Designing a minibinder against an archaeal DUF86 protein

Our target is a DUF86 domain-containing protein from Archaea. The site is a largely helical surface, bordered by loops, where charged and hydrophobic side chains mingle.

Here is the target: MKERDYASYIEDIIEHMNYSEEFIKCMTFEEFAKDKKTIFSVTKCIEIVGEATKHIPDSVREKYPEVPWREMAGIRDRLVHGYFKVNLEIIWMTVTQEFPELRPMIEKVLDDADI

And here is the starting minibinder, 78 residues long: GLRERLAELLQQEKNDLGAIRFDKYWKRVNQKKLRETSDEAKKAKARELIAQDEKFIKDSKDDLAEVRKDIAEVKAAL

Predicted complex (target, then binder):
């Protein structure tokens, strides 16, 4: 098992949370909903967050039980709603409300890994 | 064919269950915020987020119920 190798995945999570927030900075939802490039870019960031989360070992997940690892790993599936359409409201809530709550928890995991 | 339709429905069921689980997590977080603050602006924001979480949960549960009905129909036709 390569538990120390997970740090790069934690960095990927943080980096793409940061990118997604930067991409929508100073936008309203109405502006976001009309901006296909930003929608695509933010959706890719969320997908990368989910994929990177899948690589986090169970031992790390158990050490930080406050982080919703299982839910984060499946975050791409959450974006699909109804007839497999991307749900813009869910994407918007993920970036504007949920990532800011999660980021400090994930940053703590990275800080501890450096020790 | 029916087997392909069943596979699609089973994936949608998995997606709906995952979405419900994730949104219930956020509802719990937001309910805790509502209980722990005396600031009326923060209370209002927490209520707004809880309502949004409840909407997402309901939408996914409604879809899940329809997906499960379709799964049963496809299985009966196989």
């Amino acid at each position: 098992m390569k538990e120390r190798d997970y740090a790069s995945y934690i960095e990927d999570i943080i980096e793409h949370m940061n990118y997604s927030e930067e991409f929508i900075k100073c936008m309203t939802f109405e502006e976001f909903a009309k901006d296909k490039k930003t929608i695509f870019s933010v959706t890719k960031c969320i997908e990368i967050v989910g994929e990177a989360t899948k690589h986090i070992p169970d031992s790390v997940r158990e050490k930080y039980p406050e982080v919703p690892w299982r839910e984060m790993a499946g975050i791409r599936d959450r974006l699909v709603h109804g007839y497999f359409k991307v749900n813009l409201e869910i994407i918007w809530m993920t970036v504007t409300q949920e990532f800011p709550e999660l980021r400090p928890m994930i940053e703590k995991v990275l800080d501890d890994a450096d020790i | 064919g029916l087997r392909e339709r069943l596979a699609e429905l089973l994936q949608q069921e998995k997606n709906d269950l995952g979405a419900i689980r994730f949104d219930k997590y956020w509802k719990r977080v937001n309910q805790k915020k509502l209980r722990e603050t005396s600031d009326e602006a923060k209370k209002a924001k927490a209520r707004e987020l809880i309502a949004q979480d409840e909407k997402f949960i309901k939408d996914s549960k409604d879809d899940l119920a329809e997906v499960r009905k379709d799964i049963a129909e496809v299985k009966a036709a196989l």

Its first helix lies along target R78, E98 and E101, and its second meets target I90 and M93. All the structures and binding outcomes here are computed rather than measured. We compare each variant with the best design so far, the reference.

We begin with Q11->K, N15->K and L49->K: predicted binding matches the reference. Position 11 loses a faint contact with target D77, which position 15 still touches. K49 trades target M93 for a salt bridge to target E101, perhaps an even exchange. The reference stays.

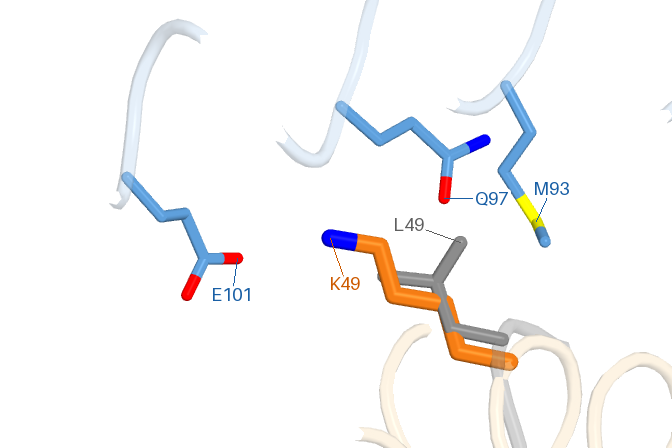
L49->K beside target M93, Q97 and E101, with the old side chain gray, the new one orange and the target's residues blue. Throughout, dashed lines are the polar contacts of just the one model drawn; a bond that most other predictions lack is treated as absent in the text.

When you put F56->W into the binder, predicted affinity holds. Either ring rests on target E89, I90 and M93, while the salt bridge from binder K55 to target E89 disappears. The larger ring brings no apparent advantage, so F56 remains.

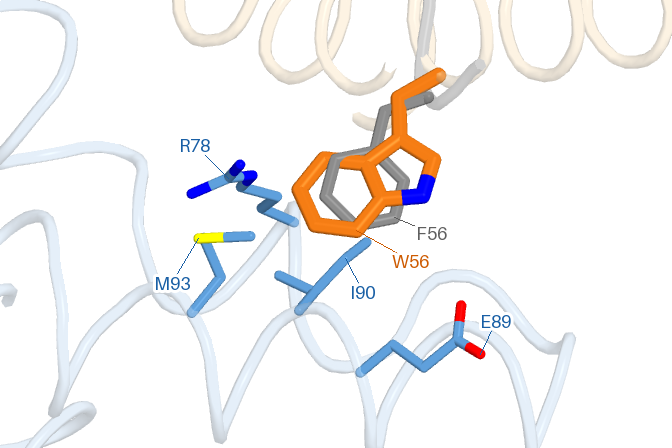
F56->W beside target E89, I90 and M93.

Should Q12->R be adopted, the target is expected to be held about as tightly. Glutamine and arginine both merely graze the loop around target G82, and the mutation is left behind.

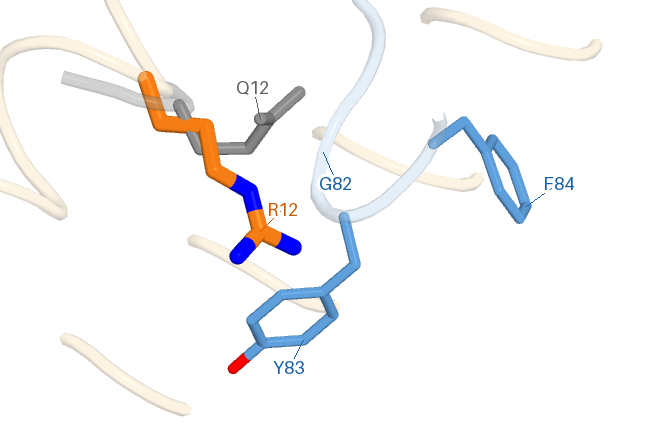
Q12->R near target G82, Y83 and F84.

Against the reference, K33->H computes as equivalent. A salt bridge to target E101 becomes a hydrogen bond with some packing, which may compensate. Lysine stays.

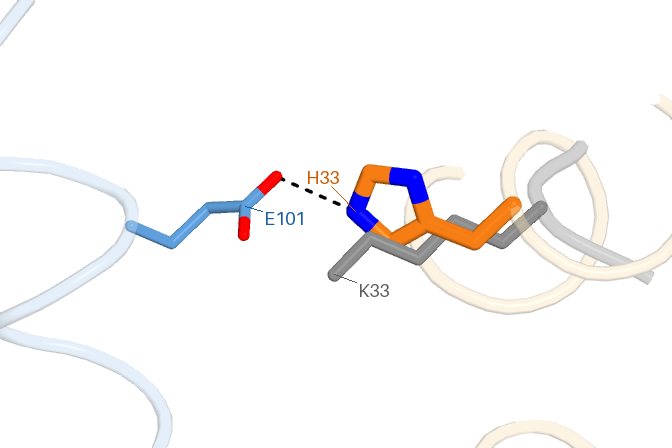
K33->H beside target E101.

Put in W26->Y, K33->Y and L49->Y, and predicted affinity falls sharply. In the reference, W26 covers target E98, E101 and L102, K33 pairs with that same E101, and L49 meets target M93 and Q97. The variant cannot be placed reliably, so we cannot say which tyrosine does the damage.

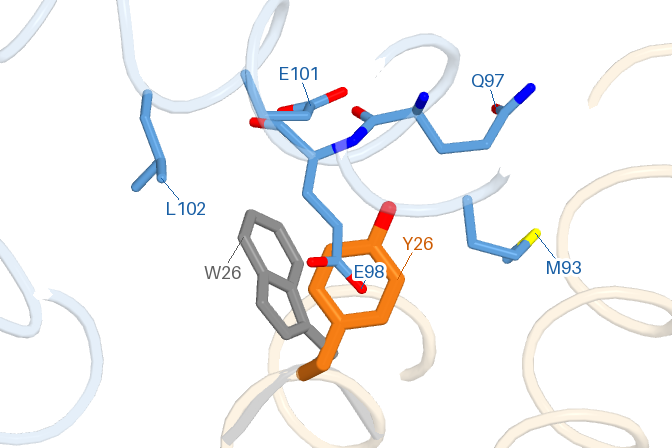
W26->Y, laid onto the reference's pose, near target E98, E101 and L102.

Should F22->Y and Q52->F be adopted, the predicted grip tightens. Y22 keeps the ring's contacts with target E71, I75 and R78 and adds a hydrogen bond to target E98, a natural partner for a hydroxyl. Position 52 still meets target M93, and binder D16 now reaches target H81. The mutations share the credit, and this becomes the reference.

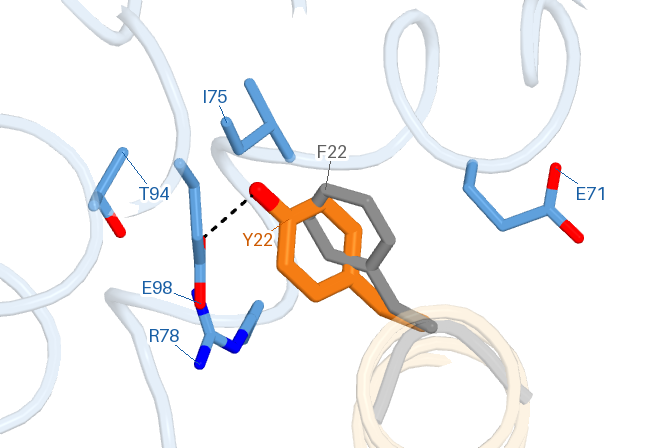
F22->Y among target E71, I75, R78 and E98.

D63->S comes out level with that reference in the prediction. The shorter serine gives up contact with target H81, which apparently matters little. We keep D63.

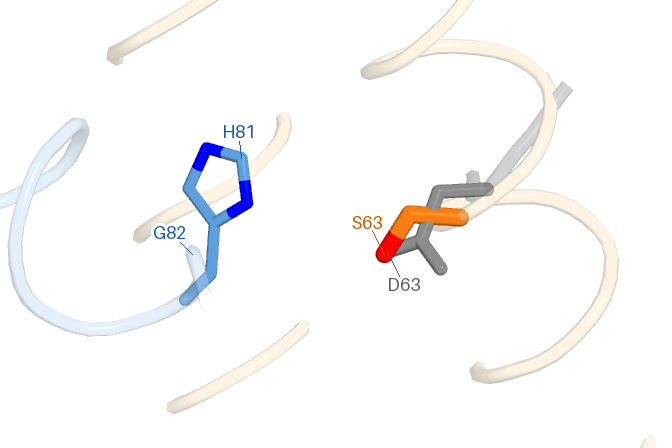
D63->S near target H81 and G82.

When you introduce D53->Y, predicted affinity rises. The aspartate holds a negative charge close to target E98. Tyrosine instead donates a hydrogen bond to that glutamate and lies against both it and target M93. Turning repulsion into attraction probably explains the gain, and Y53 joins the reference.

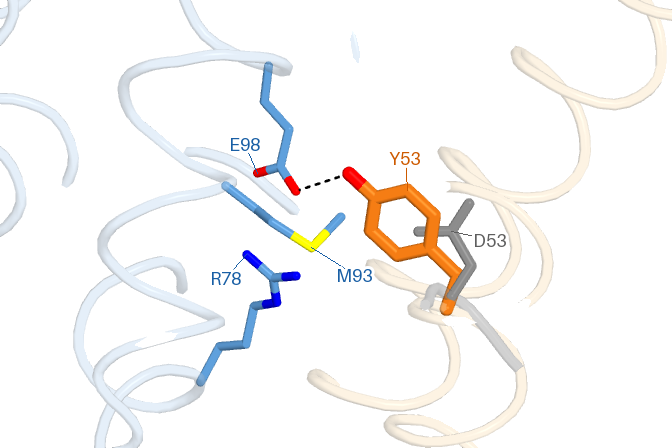
D53->Y beside target R78, M93 and E98.

With D23->E, W26->A and F56->W, we expect a far weaker hold. No trustworthy pose emerges, so the fate of D23's salt bridge to target R78 is unknown. Since W56 is tolerated alone in the starting design, suspicion falls on removing the ring at 26 or lengthening the acid at 23.

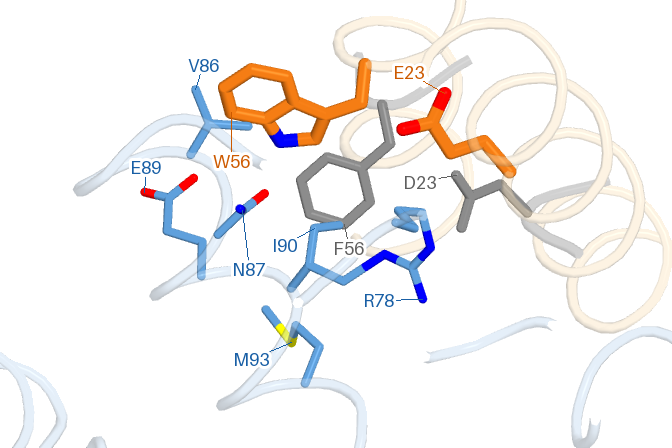
F56->W and D23->E near target R78, E89, I90 and M93.

D23->Q with K45->R is predicted to be worse than the reference. Neutral glutamine gives up the salt bridge to target R78, and binder Y53 and F56 lose some packing. Position 45 only brushes target Q97 either way, so the lost charge is the likelier cause.

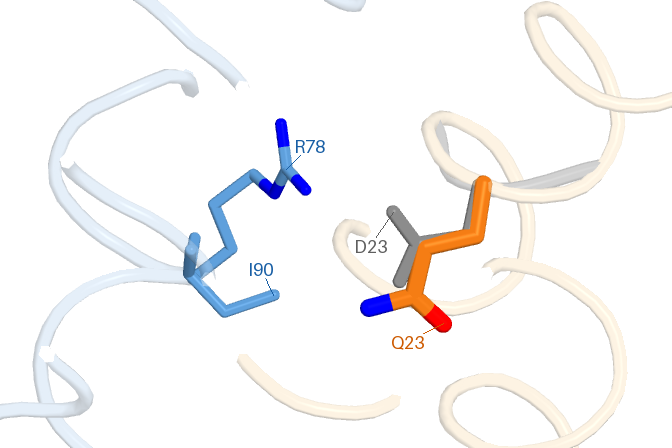
D23->Q near target R78 and I90.

When you combine Q12->F, W26->F and E66->Q in the binder, modelled affinity rises. Positions 12 and 66, previously without lasting contacts, both settle against target Y83, and F12 also covers target G82. F26 retains the tryptophan's partners. Binder R5 and N15 gain hydrogen bonds to target Y83 and the target V80 backbone, respectively. Engaging this loop plausibly helps, though no mutation is isolated. All three enter the reference.

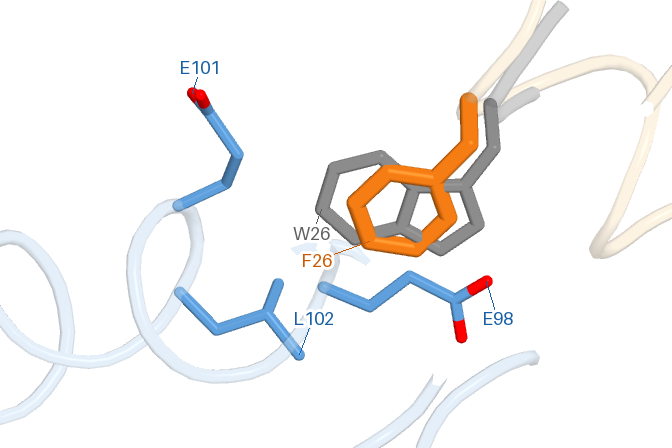
W26->F beside target E98, E101 and L102.

Should F12->M be adopted, the predicted hold is much the same. Methionine covers target G82 and Y83 too, suggesting that a hydrophobic chain can stand in for the ring. F12 stays.

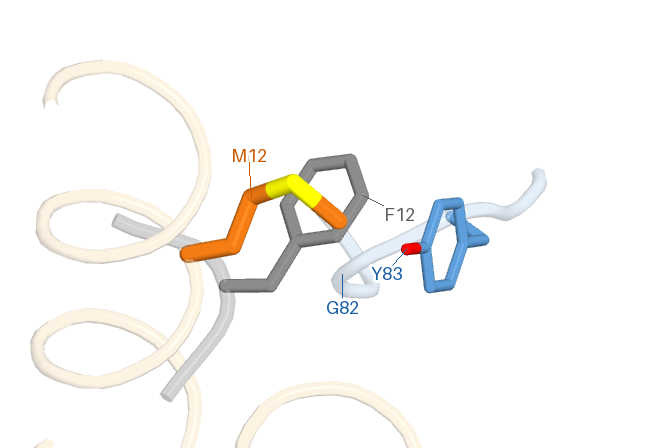
F12->M beside target G82 and Y83.

A19->L with Y22->T computes as far worse than the reference. Threonine finds the backbone of target E71 but no longer reaches target I75 or E98. Leucine keeps target R78 and loses target H81, while binder N15, S60 and D63 lose their hydrogen bonds to the loop. Either mutation could be costly.

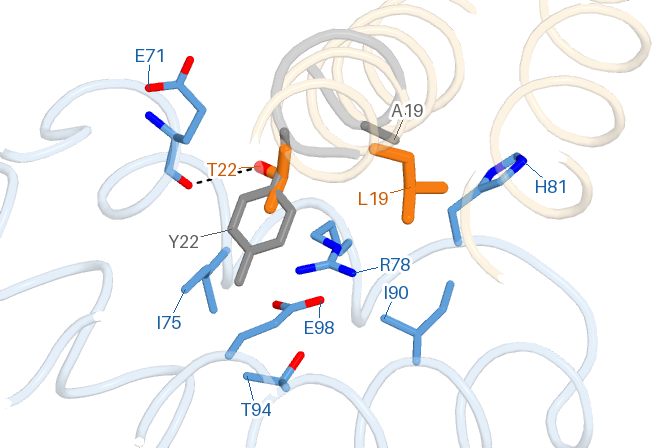
Y22->T and A19->L among target E71, I75, R78, H81 and E98.

Put K61->E into the binder, and predicted affinity holds. Neither side chain makes lasting contact with the target, which probably explains why reversing the charge matters so little. The reference is unchanged.

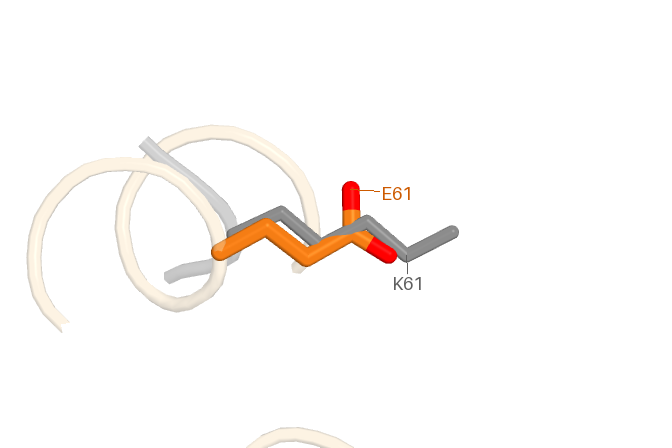
K61->E, with no target residue close enough to draw.

Should F26->I and Y53->Q be adopted, the target is expected to be held far more weakly. Both rings lie against target E98 in the reference, with F26 also on target L102 and Y53 on target M93. Losing those broad surfaces may be the cause, but the variant's placement is too uncertain to tell.

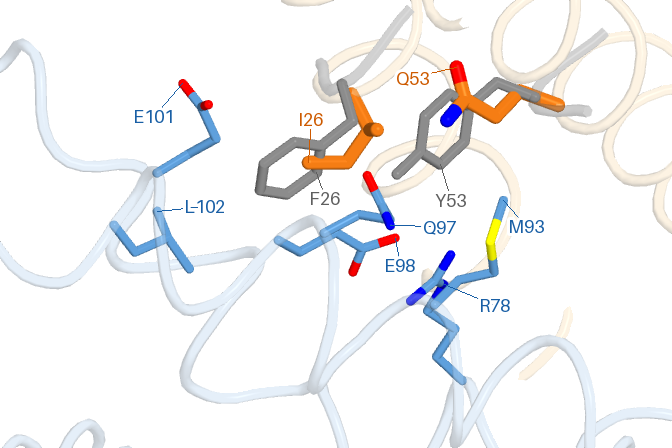
F26->I and Y53->Q near target M93, E98, E101 and L102.

For A19->L with L49->M, the prediction is far worse than the reference. Methionine preserves the contacts with target M93 and Q97. L19 again loses target H81, and the same loop hydrogen bonds vanish, which points toward crowding at position 19.

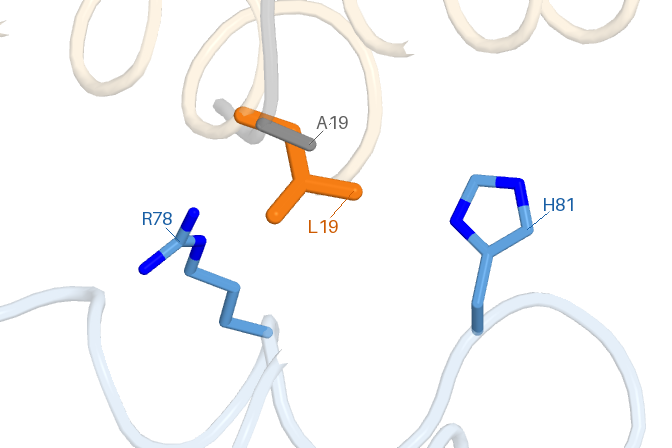
A19->L beside target R78 and H81.

When you put in D23->W, predicted affinity falls. Tryptophan reaches target H81 and I90, but the salt bridge to target R78 goes, and binder Y22 slips off target I75. Added bulk seems a poor substitute for the charge pair, even with the repulsion from target E98 removed.

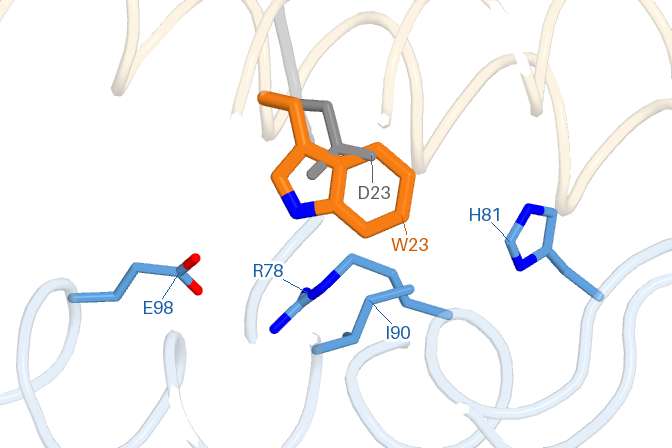
D23->W among target R78, H81, I90 and E98.

With R5->W, Y22->D and D23->H, the expected hold is far weaker. The old side chains supply hydrogen bonds to target Y83 and E98 and the salt bridge to target R78. An aspartate at 22 might also be repelled by target E71 and E98, though there is no dependable pose to check.

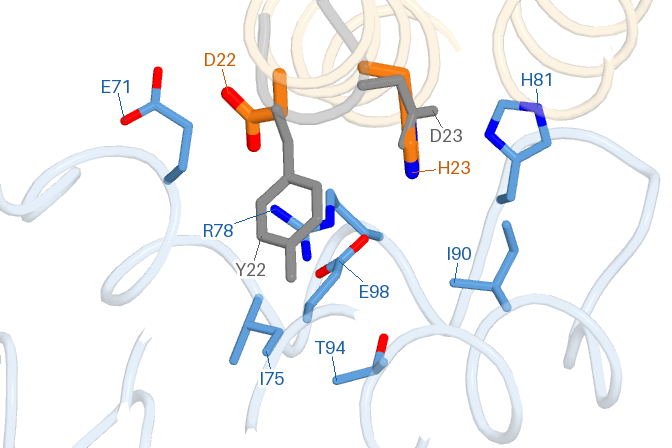
Y22->D and D23->H near target E71, I75, R78 and E98.

A19->I alone is predicted to be worse than the reference. Isoleucine still touches target R78 and H81, yet binder R5 and D63 lose their hydrogen bonds to target Y83, and F12 leaves target G82. As with leucine, a larger side chain seems to disturb the fit along the loop.

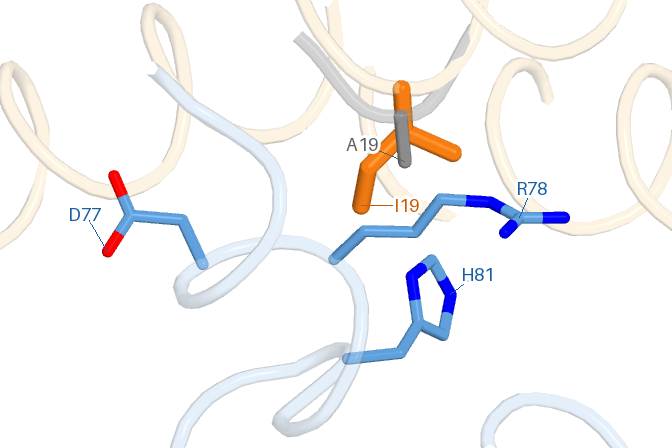
A19->I beside target D77, R78 and H81.

The best design therefore carries Q12->F, F22->Y, W26->F, Q52->F, D53->Y and E66->Q. It is predicted to bind far better than the start, with a confidently modelled interface.

Here is its sequence: GLRERLAELLQFEKNDLGAIRYDKYFKRVNQKKLRETSDEAKKAKARELIAFYEKFIKDSKDDLAQVRKDIAEVKAAL

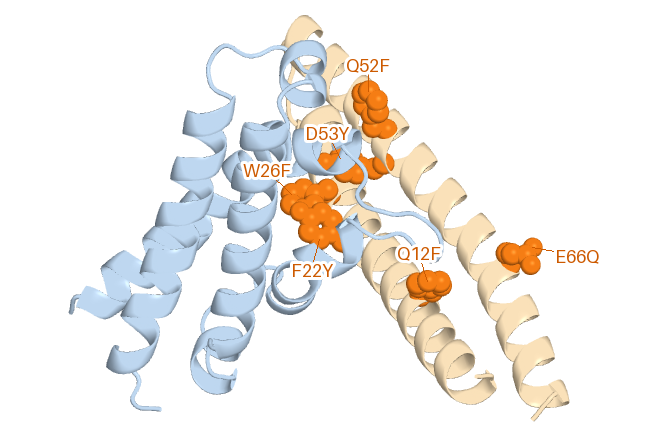
The final complex, with the target pale blue, the binder pale orange and the side chains that differ from the start as orange spheres.

So what does this target want? The predictions favor aromatic side chains at binder positions 22, 26, 52, 53 and 56, spread over its helices. Tyrosines at 22 and 53 both hydrogen bond to target E98, while phenylalanine suffices at 26 and 56. They also favor aspartate at 23 opposite target R78, a small alanine at 19, and contact with the loop around target Y83, where phenylalanine or methionine at 12 serves alongside glutamine at 66.

Binder positions 33, 49, 61 and 63 tolerate some change. What the predictions discourage is bulk at 19, losing the aspartate at 23, an acid at 53 beside target E98, and combinations that strip the rings from 22, 26 or 53.